The starting design is an antibody Fv, with heavy chain (HC) and light chain (LC) variable domains, modelled against a bacterial WYL domain-containing protein.

Target: MAVNVQMLVTDQLDLGQIRAAIRNRVKLRLVYSDQAGEASERIIWPIGVVYFEAVRLVVGWCELRQDFRHFRTDRIQQVTFLSEVYAAQTCDLLRAWREAEARKNACQVIRSVALEQEVLL

Starting design: VH: QVQLVESGGGVVKPGGSLRVSCVVSGFTSLLYSDHWVRQAPGKGLEWVSSILFDGSIINYAESVKGRFTISRDNAKNSLYLQMNSLRAEDTAVYYCARSIPAFGSGIFLDPWGQGTLVTVSS VL: QAVVTQPPSVSGAPGQRVIISCTGSGSNIGDDDSVHWYQQLPGTAPKLLIYGNNERPSGVPDRFSGSKSGTSASLAITGLQAEDEADYYCQSSDSRGNLVFGGGTKLTVL

Here is the predicted structure of the unmutated complex.
């Protein structure tokens, strides 16, 4: 019997460790696949875990893009928990993220993420 | 809304030093990056340097690395570019600009200051 | 050395449509990269015209539009007006997060 291996990356990600990194403001290094399947490496400041359209997303500030991104957990090939911490407090980052979402005029995404973020705080 | 005003431009001899400044007003967002972009007379735009709001990430164009230092003073809402070992090719209008995130859009510059002219000549 | 290429000039008559191209590589205009456009009127600072490939900031008329396909991006200006005569720059980022500007395109309204 053949098994579809595309779910293995999502099933291996420990969201408990991600949530601990958020609480402790630990930087993550991600190896991440874009929509075209091209892998890239980035350092992020994780700020939340959210649910959107049946997928789990890690929300973070991406140092390379200097922008907030949603990272689909099924596209994260590798997570490294760095020794570095980011100085900005979680409440300030969440406010900045809400401002960035509003500037992009993505009201449905903002409402959905705001509810999940309250659980994490 | 957010306004940026540059100052400190002037005439300096090759090998000299000059510091340009940018004062930011009307902004309270936490996450942004500040940038210096220059434009030589009659030429296009050239990105020079950037600094994240907390100073933790700094980048330089290869043409200025080792000679220019970007810094910020958040108590004064000010951005600085210290330019040392100046060369004739550093002659340009120097603009400061800010990048404020719009989720998923990458790094783009809005607003811009008016620019300050730096002239390097004998 | 990341390079983004624009034509040095384009022209059009009032009311016409012009397109300004911006061409790079996968390392600066790939699938996960965004292209932004700036207008610079003579003697003034650049002004953001398009961000995130195709988004217009408040106050920019809808006759300005942007698009991206493959490693190329385009700025389209319809209903050309005399005040559109300016220099236009595209901008992306390289793989290290440094900003990369195109060489600029001078638009002449005939």
């Amino acid at each position: 019997m053949a098994v579809n291996v595309q779910m293995l990356v999502t099933d291996q990600l420990d969201l408990g460790q991600i949530r601990a990194a958020i609480r402790n403001r630990v930087k993550l290094r991600l190896v991440y696949s874009d929509q075209a399947g091209e892998a890239s490496e980035r350092i992020i400041w994780p700020i939340g875990v959210v649910y959107f359209e049946a997928v789990r997303l890690v929300v973070g500030w991406c140092e390379l893009r200097q922008d907030f991104r949603h990272f689909r957990t099924d596209r994260i090939q590798q997570v490294t928990f760095l020794s570095e911490v980011y100085a900005a407090q979680t409440c300030d980052l969440l406010r900045a993220w809400r401002e960035a979402e509003a500037r992009k005029n993505a009201c449905q995404v903002i409402r959905s993420v705001a509810l999940e973020q309250e659980v994490l705080l | 809304q957010v306004q940026l005003v540059e100052s400190g431009g002037g005439v300096v001899k090759p090998g000299g030093s000059l510091r340009v400044s940018c004062v930011v007003s009307g902004f309270t967002s936490l996450l942004y990056s500040d940038h210096w972009v220059r434009q030589a007379p009659g030429k296009g735009l050239e990105w020079v340097s950037s600094i994240l709001f907390d100073g933790s990430i700094i980048n330089y164009a290869e043409s200025v690395k080792g000679r220019f230092t970007i810094s910020r003073d958040n108590a004064k809402n000010s951005l600085y570019l210290q330019m040392n070992s100046l060369r004739a090719e550093d002659t340009a209008v120097y603009y400061c600009a800010r990048s404020i995130p719009a989720f998923g859009s990458g790094i783009f510059l809005d607003p811009w200051g008016q620019g300050t002219l730096v002239t390097v000549s004998s | 050395q990341a390079v983004v290429t624009q034509p040095p000039s384009v022209s059009g008559a009032p009311g016409q449509r012009v397109i300004i191209s911006c061409t790079g590589s996968g390392s600066n205009i790939g699938d996960d990269d965004s292209v932004h456009w700036y207008q610079q009127l003579p003697g003034t600072a650049p002004k953001l015209l398009i961000y995130g490939n195709n988004e217009r900031p408040s106050g920019v008329p809808d006759r300005f539009s942007g698009s991206k396909s493959g490693t190329s991006a385009s700025l389209a200006i319809t209903g050309l007006q005399a005040e559109d005569e300016a220099d236009y720059y595209c901008q992306s980022s390289d793989s290290r997060g440094n900003l990369v500007f195109g060489g600029g395109t001078k638009l002449t309204v005939l």

Numbering is sequential along each chain. Binder residues carry HC or LC, and unprefixed residues are the target's. All structures and binding changes here come from computation, not measurement.

CDR-H3 lies along the target strand from Q66 to H70, hydrogen bonding to D67, while HC F103 packs between that strand and the helix bearing W97, A100 and E101. CDR-H1 meets the same helix around D92 to A96, and HC S33 hydrogen bonds to Q66. CDR-H2 rests on W45 and E63. LC D32 forms salt bridges with R42, R65 and R69, LC D33 with R65, and LC E55 with K104.

## Trial 1: LC 93

With LC S93->E, the predicted interface is better than the starting design's. The serine in CDR-L3 only grazes R65, whereas the longer, negatively charged glutamate forms a salt bridge with this loop arginine, which probably explains the gain. This becomes the baseline, the best design so far.

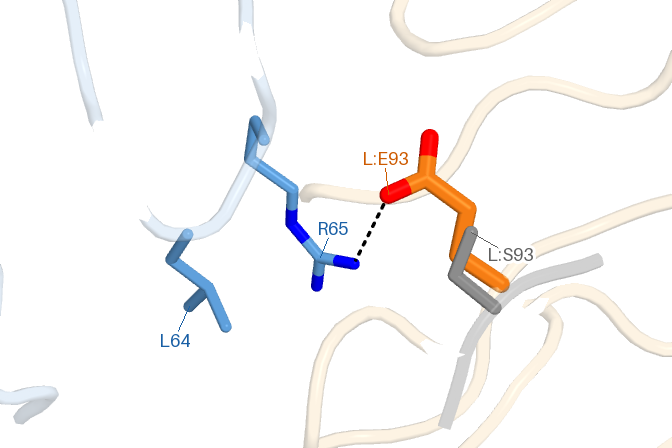
LC S93->E near target L64 and R65, with the old side chain gray, the new one orange and target residues blue. These views use one predicted model apiece and draw its polar contacts as dashes; the text counts only contacts that most of the models share.

## Trial 2: HC 102 and 103

Relative to the baseline, HC A102->G + HC F103->I seems to favor complex formation strongly. The alanine packs on R103, while the glycine makes a backbone-to-backbone hydrogen bond with F68. The isoleucine keeps the phenylalanine's packing on W97, A100 and E101 but gives up its strand contacts and backbone bond to A100. A backbone bond to R103 also shifts from HC I100 to HC P101.

A more flexible, less bulky CDR-H3 tip may settle better between strand and helix, though neither swap is tested alone. Both carry forward.

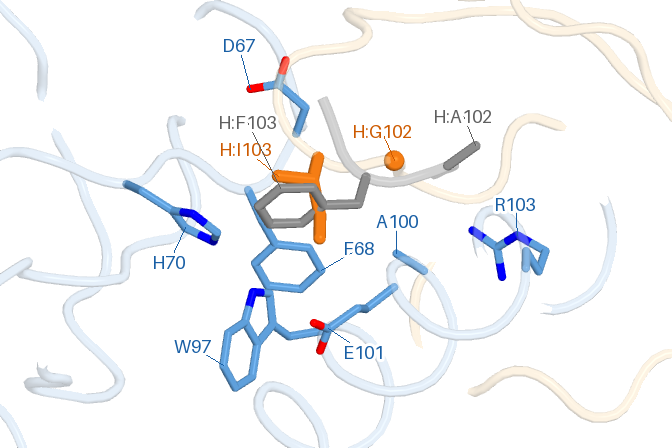
HC A102->G + HC F103->I with target F68, H70, W97, A100, E101 and R103.

## Trial 3: HC 100 and LC 97

HC I100->D + LC G97->L likely makes a much poorer binder than the baseline. The isoleucine packs on R103, and the aspartate hardly reaches it despite the opposite charge. The leucine adds packing on R65 and Q66, where glycine has little contact, but the HC S33 bond to Q66 and LC E93 packing on R65 disappear, as does HC L52 packing on W45. Lost nonpolar contact and crowding near Q66 are both plausible causes. The baseline stands.

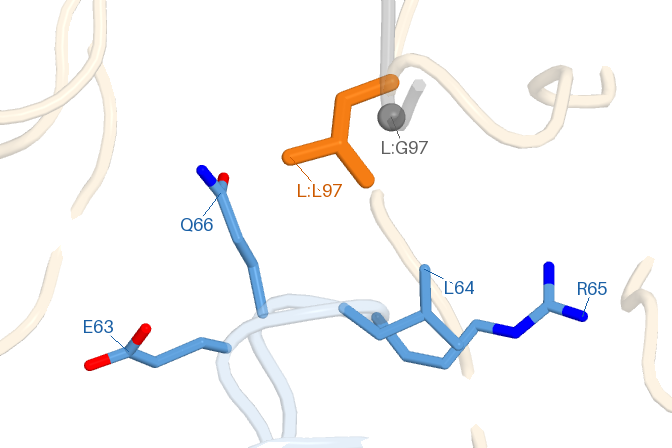
LC G97->L beside target L64, R65 and Q66.

## Trial 4: HC 101 and LC 93

The calculations indicate that HC P101->A + LC E93->T strongly disfavors complex formation. The proline packs on W61 and F68 and bonds to R103 through its backbone, while alanine keeps only W61. Threonine, short and neutral, loses the R65 salt bridge, and LC D32 loses its bridge to R42. Both a looser CDR-H3 and weaker charge pairing could contribute. Neither swap is kept.

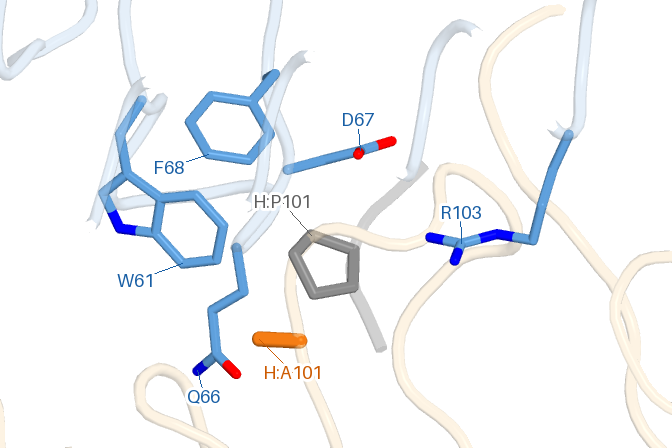
HC P101->A with target W61, F68 and R103.

## Trial 5: HC 29 and LC 31

Given HC S29->H + LC D31->K, predicted binding stays about level. The histidine hydrogen bonds to E99, where the baseline's serine has no lasting contact. The lysine replaces a like-charge approach to D34 with salt bridges to D34 and E38. These contacts look favorable and do not explain the flat result. The baseline is unchanged.

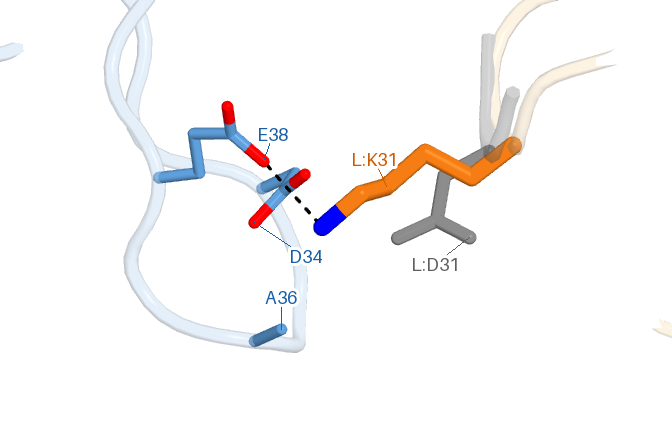
LC D31->K near target D34, A36 and E38.

## Trial 6: HC 33 and LC 93

With HC S33->L + LC E93->D, the modelled interface is far worse than the baseline's. Leucine packs on Q66 but cannot replace the serine's hydrogen bond. Aspartate keeps the negative charge yet scarcely touches R65, apparently because it is one carbon shorter. The LC D32 bridge to R42 and the LC D94 backbone bond to R65 go too. Either swap could be responsible, and both are dropped.

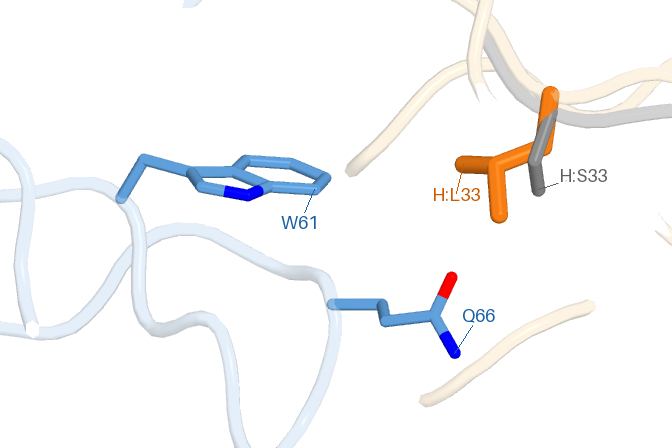
HC S33->L beside target W61 and Q66.

## Trial 7: HC 33 and LC 32

HC S33->D + LC D32->G seems to disfavor complex formation heavily. The swaps remove the hydroxyl that bonds to Q66 and the carboxylate that pairs with R42, R65 and R69. The variant cannot be placed on the target with confidence, so its contacts are unknown and the cause is uncertain. The baseline stays.

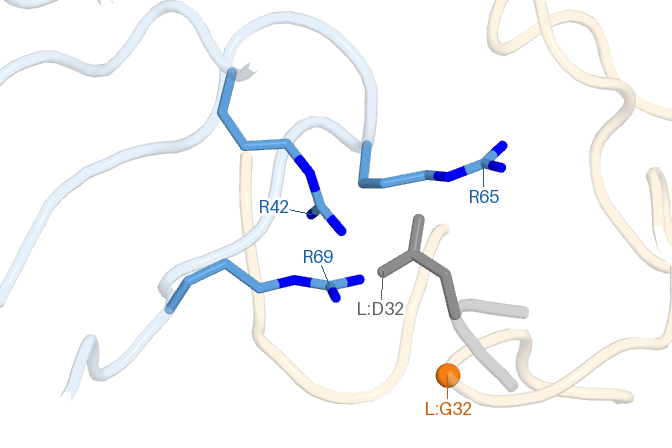
LC D32->G, laid onto the earlier design's pose, with target R42, R65 and R69.

## Trial 8: HC 29 and 101

HC S29->N + HC P101->D is likely a far poorer binder than the baseline. Neither residue at HC 29 holds a contact. Aspartate at HC 101 keeps W61 but, like alanine, loses F68 and the bond to R103. HC G102 also loses its bond to F68, and HC I103 trades W97 for R103. This suggests that proline shapes the loop and suits its aromatic neighbors, though it is never swapped alone. The pair is discarded.

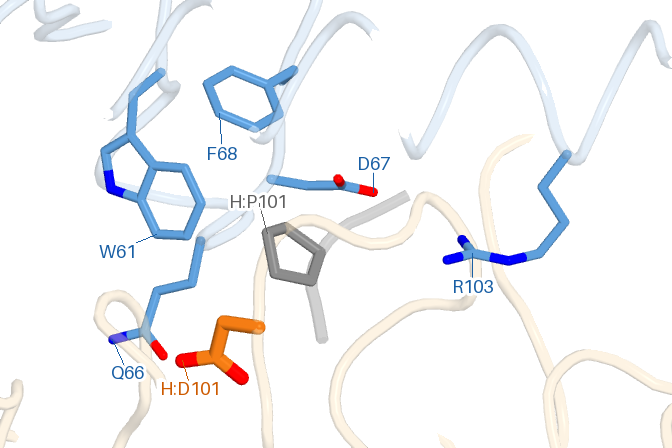
HC P101->D with target W61, F68 and R103.

## Trial 9: HC 30 and LC 56

By calculation, HC L30->N + LC R56->D is roughly neutral toward complex formation. Asparagine packs on the helix residue D92 as leucine does and adds a hydrogen bond, so this spot appears to accept polar or nonpolar side chains. LC 56 has no stable target contact with either charge. The baseline remains.

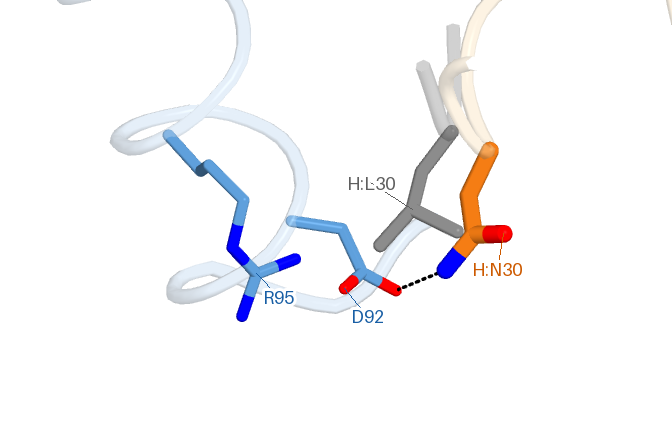
HC L30->N near target D92 and R95.

## Trial 10: LC 94

Given LC D94->E, predicted binding drops. The aspartate's backbone hydrogen bonds to R65, whereas the glutamate holds no contact, and neighboring LC E93 stops packing on R65. Since the charge is unchanged, the shorter side chain probably helps hold CDR-L3 in shape against the arginine. LC D94 stays.

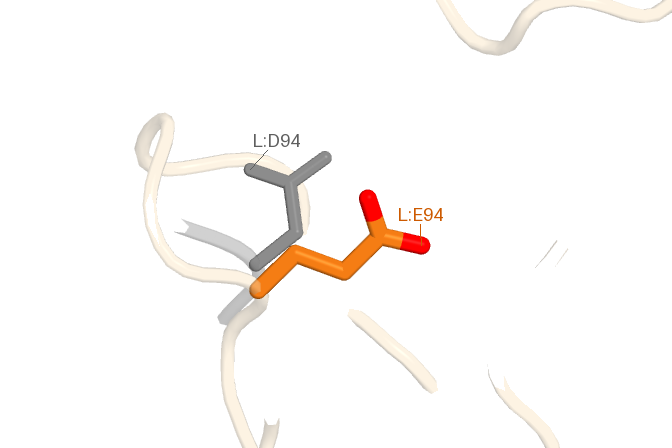
Close-up of LC D94->E, with no target residue near enough to be drawn.

## Trial 11: LC 56

With LC R56->E, the predicted interface is about equal to the baseline's. Neither side chain engages the target consistently, which likely explains why reversing the charge in this part of CDR-L2 matters so little. The swap is not kept.

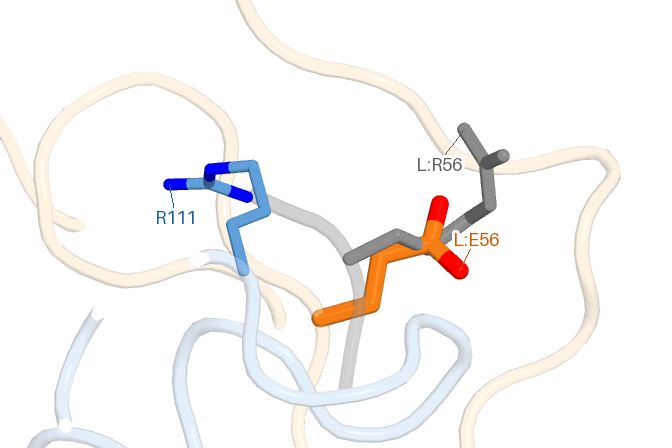
LC R56->E with target R111.

## Trial 12: LC 33 and 97

LC D33->T + LC G97->Q seems to leave complex formation largely unaffected. Threonine gives up the aspartate's salt bridge to R65, and LC E93 loses its packing there. Glutamine reaches further than glycine, packing on L64 and hydrogen bonding to the backbone of E63 and L64. The gains and losses may cancel, or each may be small. The baseline holds.

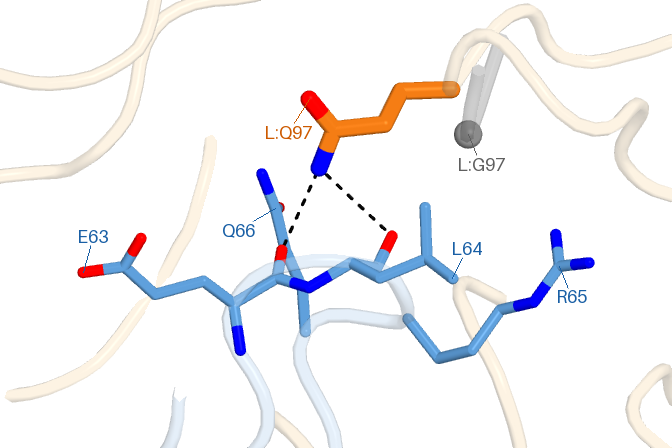
LC G97->Q beside target E63, L64, R65 and Q66.

## Trial 13: HC 56

HC S56->R is likely on par with the baseline as a binder. The serine in CDR-H2 has no regular contact, and the arginine only brushes V85, a nonpolar residue with no charge for it to pair with. The serine is retained.

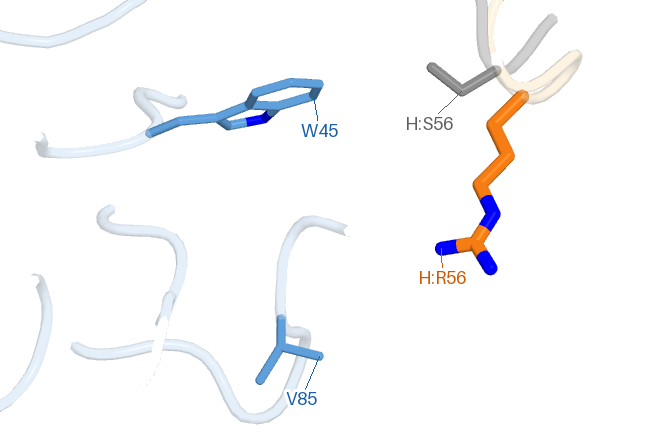
HC S56->R near target W45 and V85.

## Trial 14: HC 57 and LC 93

The calculations indicate that HC I57->Y + LC E93->Y disfavors complex formation. At HC 57, packing moves from E63 to Q66, and HC S33 loses its bond to Q66, perhaps displaced by the ring. Tyrosine at LC 93 packs on R65 and hydrogen bonds with L64 and R65, but cannot form a salt bridge. The LC D32 bridge to R42 also goes. The two effects cannot be separated, and neither swap is kept.

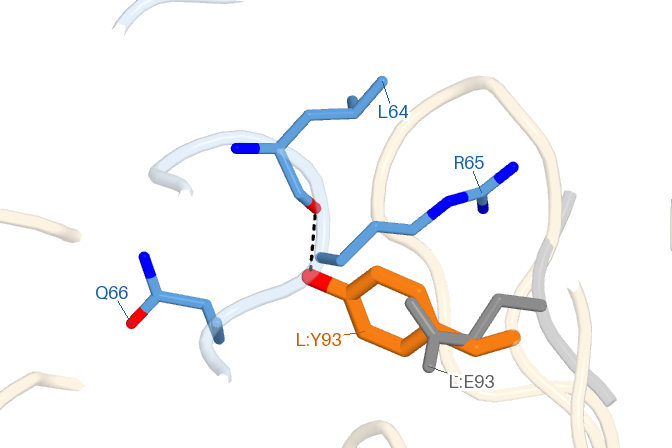
LC E93->Y with target L64, R65 and Q66.

## Trial 15: HC 31 and LC 33

Given HC L31->I + LC D33->T, predicted binding rises. Leucine packs on F68, L93 and A96, while the beta-branched isoleucine trades F68 for D92 and so rests wholly on the helix. Threonine again forfeits the R65 salt bridge. HC F53 gains packing on A88, LC D32 gains a backbone bond to R69, and HC P101 leaves W61.

A better fit to the helix is a plausible reason, but neither swap is isolated. Both enter the baseline.

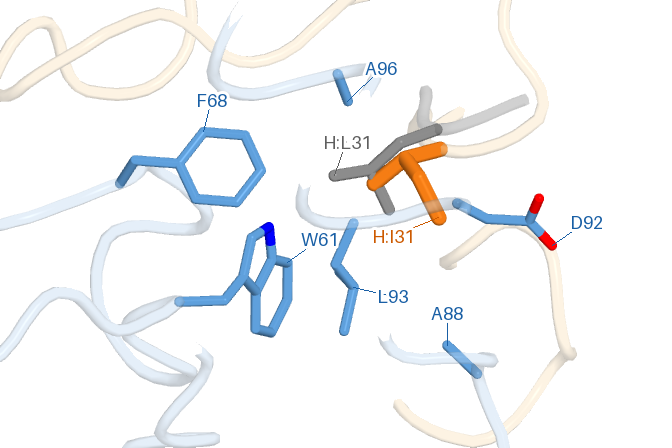
HC L31->I with target F68, D92, L93 and A96.

## Trial 16: LC 32 and 51

With LC D32->K + LC Y51->G, the modelled interface is about as good as the baseline's. The aspartate's bridges to R42, R65 and R69 give way to lysine bridges to D34 and E38. The framework tyrosine only skims R103 and K104, so glycine loses little contact. With acidic and basic target residues both in reach, LC 32 seems able to find partners with either charge. The baseline is retained.

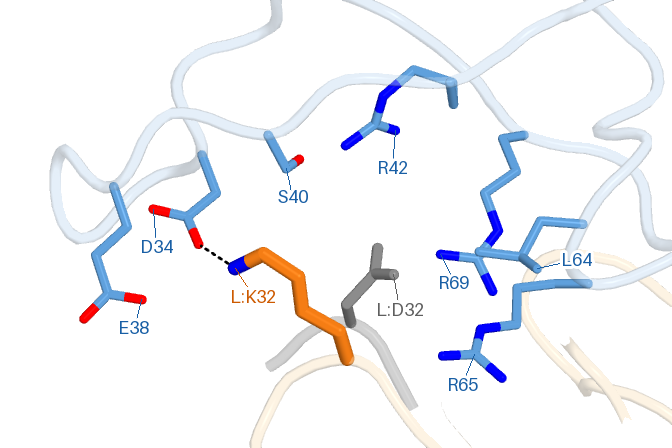
LC D32->K with target D34, E38, R42, R65 and R69.

## Trial 17: HC 104 and LC 93

HC G104->N + LC E93->S seems to leave complex formation about where it is. Asparagine keeps the glycine's backbone bond to F68 and adds a hydrogen bond to R69. Serine loses the R65 salt bridge, undoing the first trial's swap. The new bond may offset that loss, or the bridge may matter less in this baseline. Neither swap carries forward.

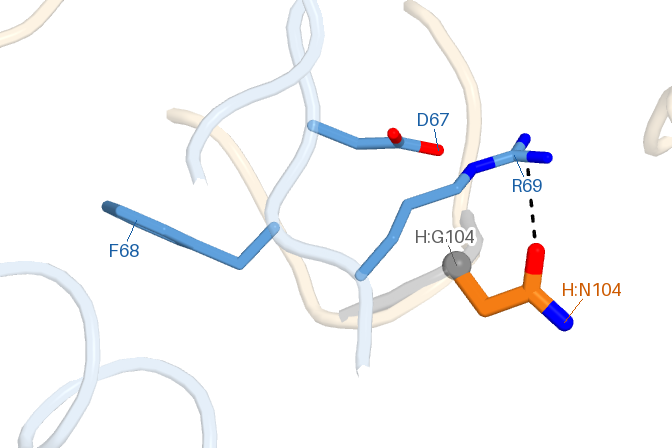
HC G104->N beside target D67, F68 and R69.

## The final design

The best design comes from trial 15 and carries HC L31->I + HC A102->G + HC F103->I + LC D33->T + LC S93->E. Its interface is modelled with confidence, and it is predicted to bind far better than the start.

Final design: VH: QVQLVESGGGVVKPGGSLRVSCVVSGFTSLIYSDHWVRQAPGKGLEWVSSILFDGSIINYAESVKGRFTISRDNAKNSLYLQMNSLRAEDTAVYYCARSIPGIGSGIFLDPWGQGTLVTVSS VL: QAVVTQPPSVSGAPGQRVIISCTGSGSNIGDDTSVHWYQQLPGTAPKLLIYGNNERPSGVPDRFSGSKSGTSASLAITGLQAEDEADYYCQSEDSRGNLVFGGGTKLTVL

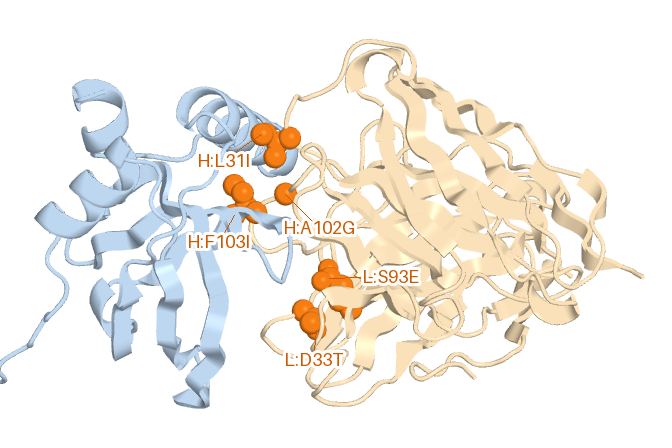
The whole final complex, with the target pale blue, the binder pale orange and side chains that differ from the start as orange spheres.

## What this target wants

The predictions favor a CDR-H3 whose backbone bonds to D67, F68 and R103, with proline at HC 101 and, as a pair, glycine at HC 102 and isoleucine at HC 103 against H70, W97, A100 and E101. They also favor nonpolar packing on L93 and A96 from HC 31, with isoleucine in the best design, and a small hydrogen-bonding serine at HC 33 facing Q66.

On the light chain, the preference is for a glutamate at LC 93 long enough to reach R65, with aspartate beside it at LC 94. LC 32 appears to accept either charge, and the salt bridge from LC 33 looks dispensable. Extra polar contacts from HC 29, HC 30 and LC 31, or charge changes at HC 56 and LC 56, bring no predicted gain.

The predictions argue against lengthening LC D94. On the weaker evidence of paired swaps, they also discourage replacing HC P101 or HC S33, putting an acid at HC 100, stripping the side chain from LC 32, and packing bulky hydrophobic residues against Q66.